The starting design was an antibody Fv of 226 residues, modelled against a bacterial DUF2922 domain-containing protein. It lay across target strands, a helix and the adjoining loops.

Target sequence: MADSQTTVLRLVFGTDTPGKTYAMEFNSPKPDLTDALIRPVMQQFIDGQLVSGTNGMLTSIESAGIITRQVTEVIS

Starting design: VH: QITLKESGPTLVKPTQTLTLTCTFSGFSSDAMLVTDSWIRQPPGKALEWLALIIGKKYTDNNPSLKSRLTVTKDTSKNQVVLTMTNMDPVDTATYYCARGEVLEGREYWGQGTLVTVSS VL: DIQMTQSPSSLSTSVGDRVTITCRASQGISKWLAWYQQKPGKAPKLLIYEASKLQSGVASRFSGSGSGTDFTFTISSLQPEDVATYFCQQRLSYPLTFGQGTKLEIK

Modelled complex:
């Protein structure tokens, strides 16, 4: 098994349930993402009154980041 | 370029469960923030939004149909699946899948599949 | 749910005429409105998003305007290929909802 790497865009929102957040993940993030591109999208999801299941309604922008997971195999 | 095709039964009996599959082909490397939707249109009537899936697994259903609908997505197969329980003749409609690329403002629709619910 | 009311429900005009279709939302939706064209037997085609932004590949004779609750869709000079039903859709809040449609015909 060769080494593997996966990359996702993770958008994190605050919710109307105290202490709870919600994350949306998207595969194959575009390499040139900026605050100006992403923030309006996150705000539109909030304004759309999306509900995060048991965590409640999305209320605030918390973070937007590229998450890279790398697996280095220690057996061949 | 992305294309979409709905597949599944075209005739369903009342009370049965409908399963429709939307298959995406042609890959856009620019698209990352996508929303996938199911929409139906009864003959001669307005379009009705049924459900969506955003990204990998966020889903939301039309509240008027919420308990009857399930949407799942299998990215390894490039498929989004709609399951709708307890079908009734009033559910006769053309069912469409659609994908929106949020950053690019692009939207793609399948050709639609007519599902008739009758005895 | 946000209700979308279109006017008129049908319209018959001549090639070259200016066409105007209106859409009213039951509550403010800012600029989050789309216009679609649907020809018989075909899927809807997105023409305009964010009230006034023309989708790539859509003819410049199509335009949209408005904000809040009142929106207008215009075809500046009707062409034979524009025979279709036109729908508005609000995209602010879920469930997303469509107007009942305006059927456009040519005399």
């Amino acid at each position: 098994m060769a080494d593997s790497q996966t990359t996702v865009l993770r958008l994190v929102f605050g919710t109307d349930t105290p202490g709870k957040t919600y994350a949306m993940e998207f595969n194959s993030p575009k390499p040139d993402l900026t605050d100006a591109l992403i923030r309006p999208v996150m705000q539109q999801f909030i304004d759309g009154q999306l509900v995060s299941g048991t965590n409640g309604m999305l209320t605030s922008i918390e973070s937007a980041g590229i998450i890279t997971r790398q697996v280095t195999e220690v057996i061949s | 370029q992305i294309t979409l095709k709905e597949s599944g039964p075209t005739l369903v009996k009342p009370t049965q469960t409908l399963t429709l599959t939307c298959t995406f082909s042609g890959f856009s490397s620019d698209a990352m923030l996508v929303t996938d939707s199911w929409i139906r249109q009864p003959p001669g009537k307005a379009l009705e939004w049924l459900a969506l899936i955003i990204g990998k697994k966020y889903t939301d259903n039309n509240p008027s149909l919420k308990s009857r609908l399930t949407v799942t997505k299998d990215t390894s197969k490039n498929q989004v699946v709609l399951t709708m329980t307890n079908m009734d003749p009033v559910d006769t409609a053309t069912y469409y899948c659609a994908r929106g690329e949020v950053l690019e403002g692009r939207e793609y629709w399948g050709q639609g599949t007519l599902v008739t619910v009758s005895s | 749910d946000i209700q979308m009311t279109q006017s008129p429900s049908s319209l018959s005009t001549s090639v070259g005429d200016r066409v105007t279709i209106t859409c009213r939302a039951s509550q403010g939706i800012s600029k989050w409105l789309a216009w679609y064209q649907q020809k018989p037997g075909k899927a809807p085609k997105l023409l305009i998003y964010e009230a006034s932004k023309l989708q790539s590949g859509v003819a410049s004779r199509f335009s949209g305007s408005g904000s809040g609750t009142d929106f207008t869709f215009t075809i500046s000079s009707l062409q034979p290929e524009d025979v279709a039903t036109y729908f508005c859709q609000q995209r602010l809040s879920y469930p997303l909802t469509f107007g009942q449609g305006t059927k456009l015909e040519i005399k």

Residues are numbered sequentially along each chain, not by an antibody scheme. Every structure and every change in binding described here was predicted rather than measured.

In CDR-H1, VH Met32 lay against target Leu9, Pro29 and Leu33, and VH Leu33 against target Phe26 and Val41. In CDR-H2, VH Ile54, Lys56 and Tyr58 lined the target strand from Tyr22 to Asn27, while VH Val102 and Leu103 of CDR-H3 met the helix. VL Trp32, Leu92, Ser93 and Tyr94 rested on target Gln44, Asp47, Gly48 and Leu50, respectively. This Fv served as the first working design.

Introducing VH leucine 103 to phenylalanine and VL leucine 92 to serine gave a decline in predicted binding. The leucines had rested on target Leu37 and Asp47, respectively, and the mutant could not be placed reliably. A rigid ring may have crowded the helix, or the small serine may have given up useful packing.

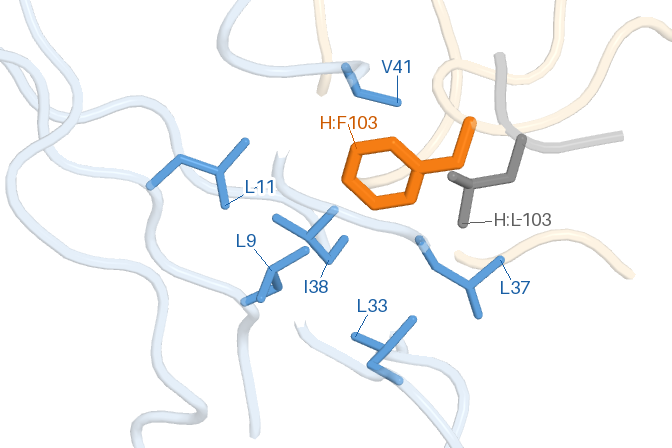
VH leucine 103 to phenylalanine is laid onto the earlier pose, with the old side chain gray, the new one orange and target residues, including Leu37, Ile38 and Val41, blue. Throughout, dashed lines are the polar contacts of just the one model drawn; some don't hold up in repeat predictions, and the text doesn't count them.

All told, the VL arginine 91 to tryptophan mutant was predicted to bind far more weakly. This CDR-L3 arginine had only grazed target Gln44, and no dependable pose emerged for its replacement. So light a contact did not explain the loss, although a bulky indole might have disturbed the loop.

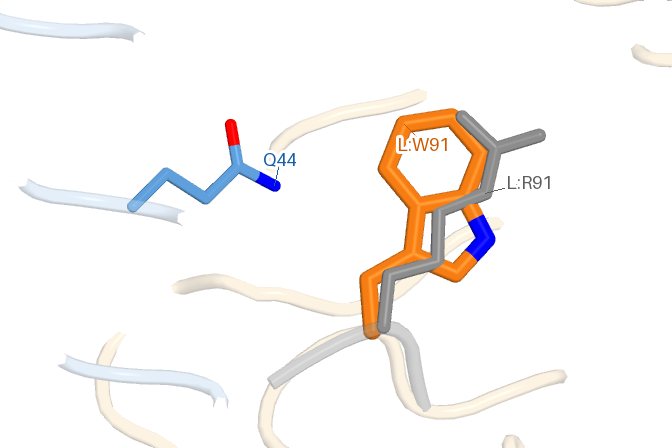
VL arginine 91 to tryptophan is laid onto the earlier pose beside target Gln44.

With VH isoleucine 54 to asparagine and lysine 56 to glutamine, the Fv was expected to bind far less avidly. Ile54 had packed against target Phe26 and Phe45. Lys56 had touched target Asn27 and held Glu25 through a salt bridge and a backbone hydrogen bond. The mutant's placement was uncertain, but neutral amides could supply neither the hydrophobic surface nor the charge, and either loss may have mattered.

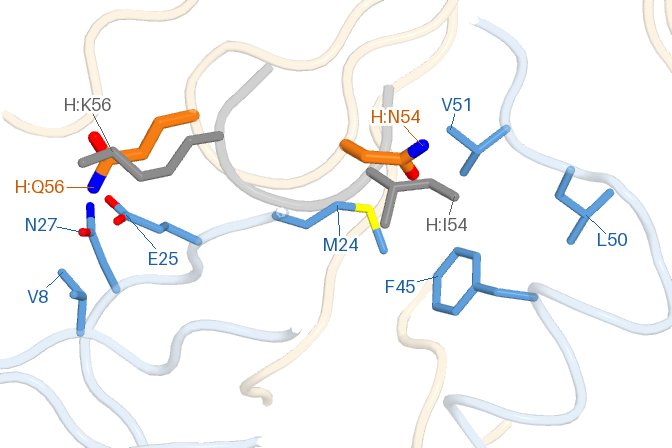
VH isoleucine 54 to asparagine and lysine 56 to glutamine appear with target Met24, Glu25, Asn27 and Phe45.

Compared with the working design, the Fv carrying VH valine 34 to isoleucine showed a loss of predicted affinity. Val34, in CDR-H1, had scarcely reached target Phe26, and the mutant gave no trustworthy complex. One possibility was that the loop had no room for an extra carbon.

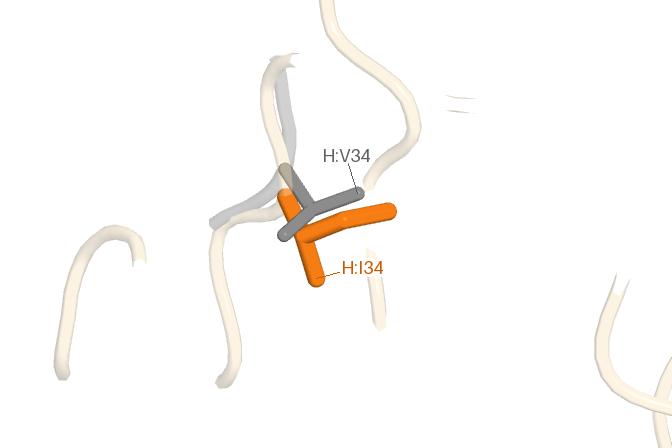
VH valine 34 to isoleucine is shown with no target residue near enough to draw.

The mutant combining VH methionine 32 to glutamate, VH aspartate 60 to threonine and VL serine 93 to glutamine made a modelled interaction that gained strength over the working design. Where Met32 had lain on hydrophobic residues, Glu32 packed against target Phe26 and Asn27 and hydrogen-bonded to the Asn27 backbone. VH Thr60 lost the aspartate's faint contact with target Leu50, and VL Gln93 only brushed Gly48 and Leu50.

The pose also shifted. VH Tyr58 gave up target Tyr22, Leu50 and its bond to the Val51 backbone, instead meeting Phe26 and bonding to the Glu25 backbone. VL Trp32 gained a hydrogen bond to target Asp47. Better polar pairing along the strand plausibly helped, though no single substitution could be credited. All three were carried forward.

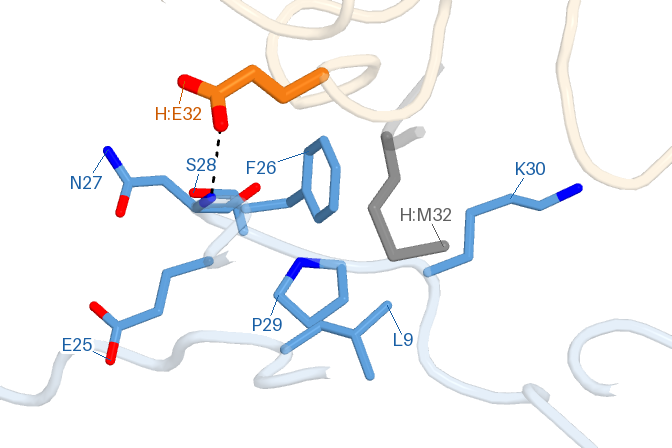
VH methionine 32 to glutamate appears with target Leu9, Phe26, Asn27 and Pro29.

Introducing VH aspartate 30 to tyrosine and VL glutamine 93 to serine gave an improvement in predicted binding. Tyr30 touched target Ser28 more lightly than the aspartate had, and the restored serine skimmed Gly48 and Leu50 as the glutamine had. The new contacts lay elsewhere, between VH Glu104 and target Lys30 and between VL Trp32 and target Pro40, which suggested an indirect benefit. Both substitutions entered the working design.

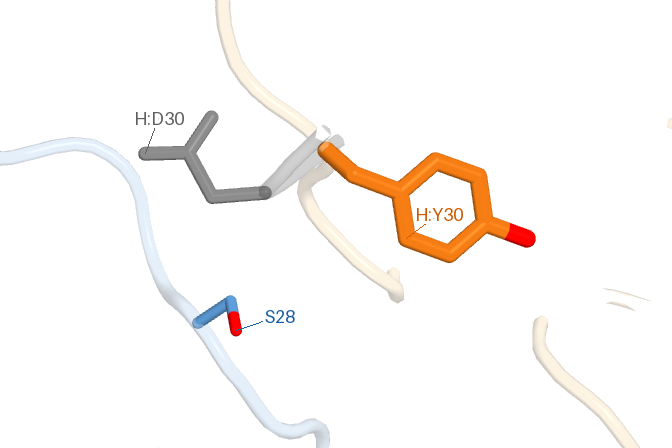
VH aspartate 30 to tyrosine is shown beside target Ser28.

Overall, the mutant with VH arginine 106 to lysine and VL serine 93 to glycine was computed to bind more weakly. Neither residue at VH 106 held a steady target contact, and VL Gly93 kept only a faint touch on target Gly48. VH Glu32 lost its packing on target Phe26, and VL Trp32 lost Pro40 and Gln43. Flexible glycine may have loosened CDR-L3, but its effect could not be separated from the lysine's.

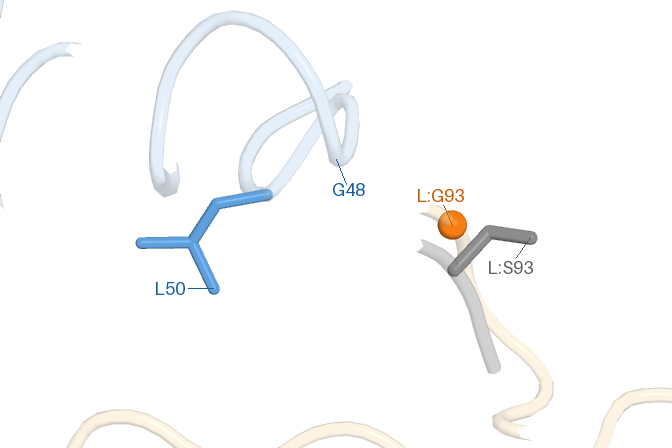
VL serine 93 to glycine appears with target Gly48 and Leu50.

With VH glutamate 32 to asparagine and VL tyrosine 94 to tryptophan, the Fv was expected to bind much less avidly. Glu32 had packed on the strand and hydrogen-bonded to both the backbone and side chain of target Asn27, whereas the shorter asparagine merely skirted Ser28, Pro29 and Lys30. VL Trp94, though larger than tyrosine, met target Leu50 only lightly, and VL Trp32 again lost Pro40 and Gln43. Both chains thus appeared to lose their footing.

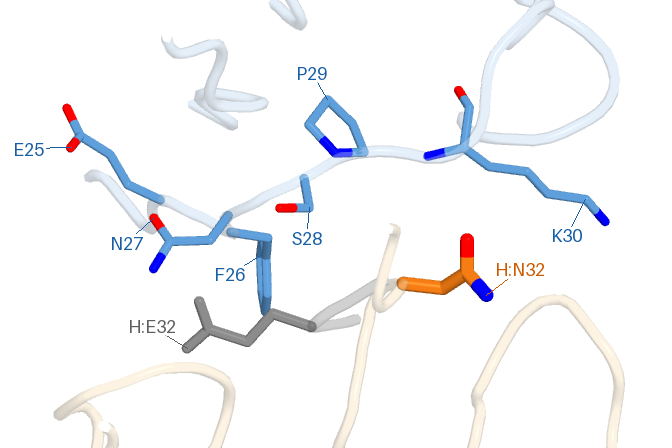
VH glutamate 32 to asparagine is shown along target Glu25 through Lys30.

Relative to the working design, the Fv carrying VH glutamate 104 to tryptophan and VL tryptophan 32 to valine showed a large loss of predicted affinity. VH Trp104 still lay against target Lys30 but offered it no opposite charge. VL Trp32 had covered target Pro40, Gln43, Gln44 and Asp47 and bonded to the last, whereas valine hardly reached Gln44. The pose moved, with VH Leu103 gaining target Leu33 and VL Leu92 losing Gly48. Uncovering the helix was a likely cost, although it was not tested alone.

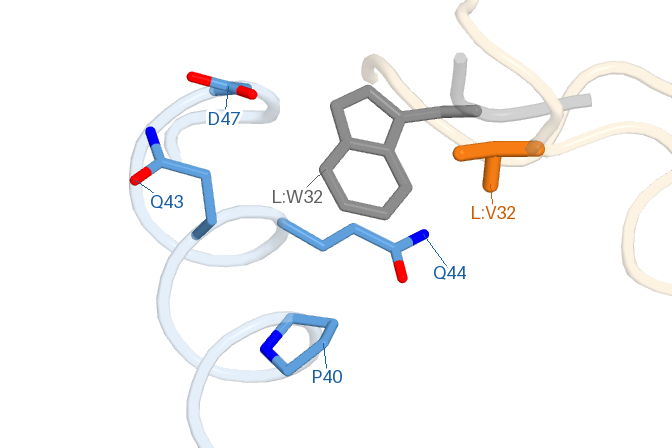
VL tryptophan 32 to valine appears with target Pro40, Gln43, Gln44 and Asp47.

The interaction made by the VH leucine 103 to valine mutant roughly kept the predicted strength of the working design. Leucine had contacted target Leu37 and Ile38, and valine contacted Leu33 and Leu37. Elsewhere VH Leu33 gained target Leu9, while VH Glu104 lost Lys30 and VL Trp32 lost Pro40. This hydrophobic patch seemed to accept either aliphatic residue, and leucine was retained.

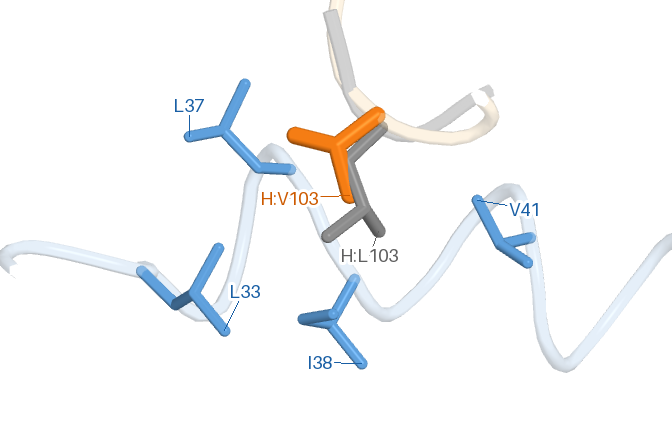
VH leucine 103 to valine is shown among target Leu33, Leu37, Ile38 and Val41.

The VH arginine 106 to glutamate mutant was predicted to lose affinity. Neither side chain engaged the target consistently, so the contacts did not explain the result. Reversing the charge may have altered the shape of CDR-H3.

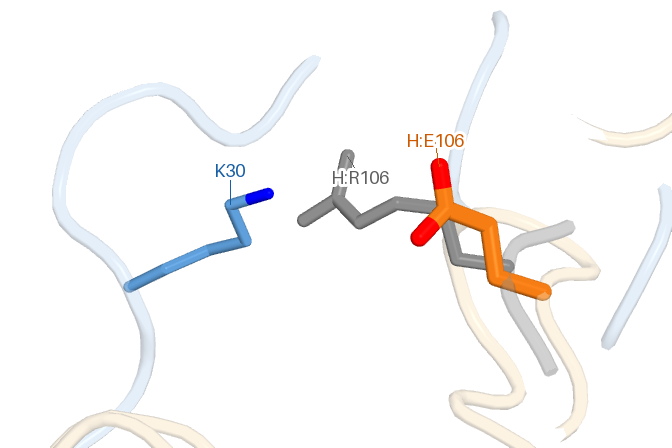
VH arginine 106 to glutamate appears with target Lys30.

Introducing VH glycine 55 to tryptophan gave a steep decline in predicted binding. Gly55 had lain just within reach of target Phe26, and the mutant found no convincing pose. Glycine fits tight spaces and unusual backbone angles, so tryptophan may have clashed with the strand or distorted CDR-H2.

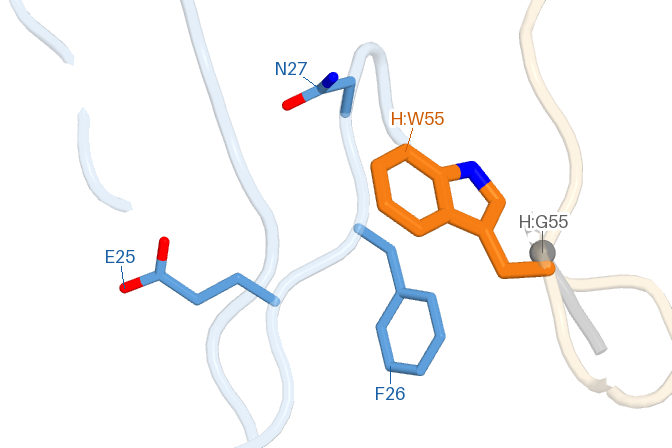
VH glycine 55 to tryptophan is shown beside target Glu25, Phe26 and Asn27.

All told, the mutant with VH tyrosine 30 to tryptophan and valine 102 to isoleucine was computed to bind about as well as the working design. Trp30 grazed target Ser28 and Ile102 rested on Val41, just as their predecessors had. VH Leu33 gained target Leu9, while VL Trp32 lost packing on Pro40, Gln43 and Asp47. The pair was probably tolerated because each substitution preserved side-chain character, but it was not kept.

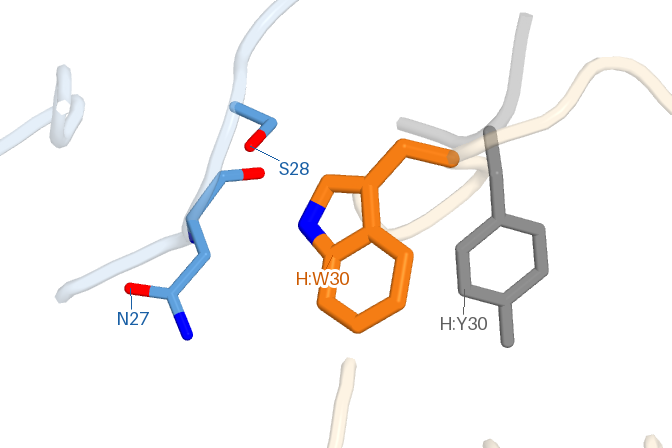
VH tyrosine 30 to tryptophan appears with target Asn27 and Ser28.

With VH glutamate 32 to asparagine, VH glycine 55 to tryptophan and VL tryptophan 32 to asparagine, the Fv was expected to bind far less avidly. No reliable complex was obtained. The substitutions removed the side chain bonded to target Asn27, added bulk beside Phe26 and took away the ring covering the helix. VH Trp55 had been very costly alone, so the share of the others remained unknown.

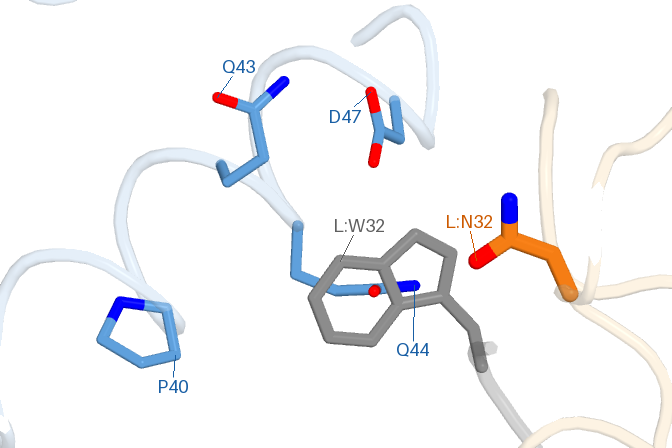
VL tryptophan 32 to asparagine is shown with target Pro40, Gln43, Gln44 and Asp47.

Against the working design, the Fv carrying VH alanine 31 to aspartate and isoleucine 54 to glutamate showed a large loss of computed affinity. Ala31 had touched target Lys30, and Ile54 had met Phe26 and Phe45. The new contacts could not be established. Aspartate might suit a nearby lysine, but burying glutamate against aromatic rings would probably cost it its hydration with little in return.

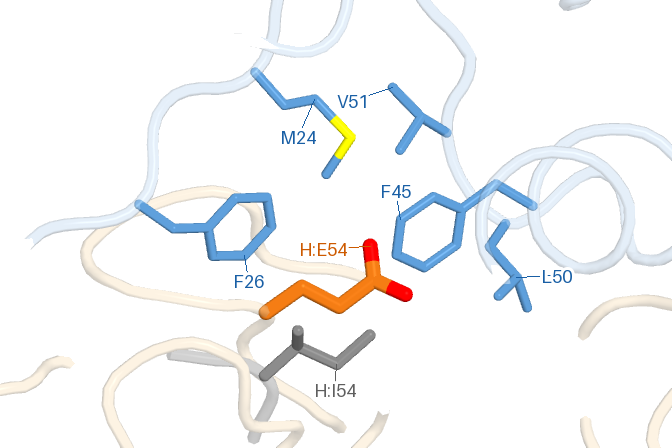
VH isoleucine 54 to glutamate appears with target Met24, Phe26, Phe45, Leu50 and Val51.

The modelled interaction of the VL tryptophan 32 to tyrosine mutant gained strength over the working design. In CDR-L1, tyrosine kept the packing on target Gln44 and Asp47 and the hydrogen bond to Asp47, while releasing Pro40 and Gln43. A smaller footprint did not itself explain the gain, but the phenol hydroxyl may have met the aspartate at a better angle than the indole did. The substitution was kept.

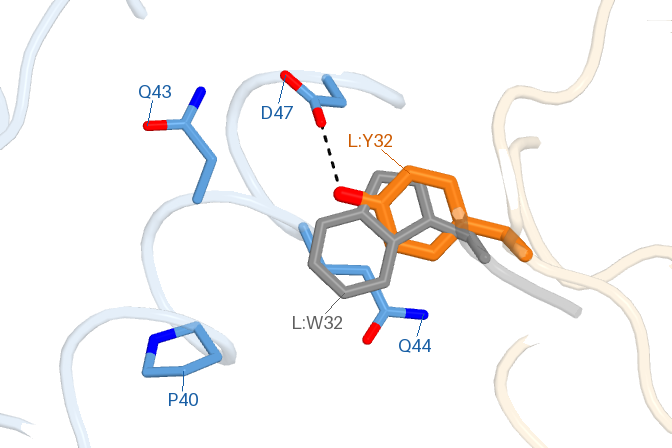
VL tryptophan 32 to tyrosine is shown with target Pro40, Gln43, Gln44 and Asp47.

This mutant was the best of the series and was predicted to bind far better than the start, with a confidently modelled interface. It carried VH aspartate 30 to tyrosine, methionine 32 to glutamate and aspartate 60 to threonine, together with VL tryptophan 32 to tyrosine.

Final design: VH: QITLKESGPTLVKPTQTLTLTCTFSGFSSYAELVTDSWIRQPPGKALEWLALIIGKKYTTNNPSLKSRLTVTKDTSKNQVVLTMTNMDPVDTATYYCARGEVLEGREYWGQGTLVTVSS VL: DIQMTQSPSSLSTSVGDRVTITCRASQGISKYLAWYQQKPGKAPKLLIYEASKLQSGVASRFSGSGSGTDFTFTISSLQPEDVATYFCQQRLSYPLTFGQGTKLEIK

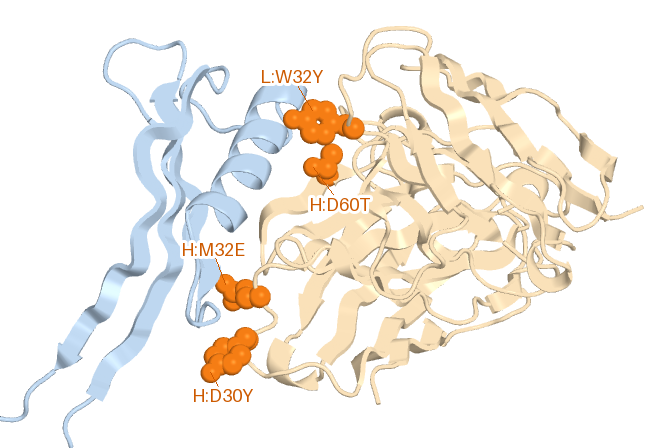
The final complex shows the target in pale blue and the Fv in pale orange, with side chains that differ from the start as orange spheres.

Taken together, the predictions favored a hydrophobic centre bordered by polar contacts. VH Leu33, Ile54 and Tyr58 gathered around target Phe26, while aliphatic residues at VH 102 and 103 covered target Val41 and Ile38, with some latitude in size. Along the strand, VH Glu32 and Tyr58 bonded to the backbone of target Asn27 and Glu25. VH Tyr30 lay on target Lys30 and Pro31, and VH Glu104 formed a salt bridge with that lysine. On the helix, the preferred residue at VL 32 was an aromatic able to bond to target Asp47, with tyrosine ahead of tryptophan. VL Arg91, Leu92 and Tyr94 extended the interface from target Gln44 to Leu50.

The predictions disfavored tryptophan at VH 55 or VL 91, isoleucine at VH 34 and glutamate at VH 106, even though the original residues made little or no target contact. Less certainly, because they were tested only in combinations, they argued against polar residues at VH 54, asparagine at VH 32 and small, nonaromatic side chains at VL 32.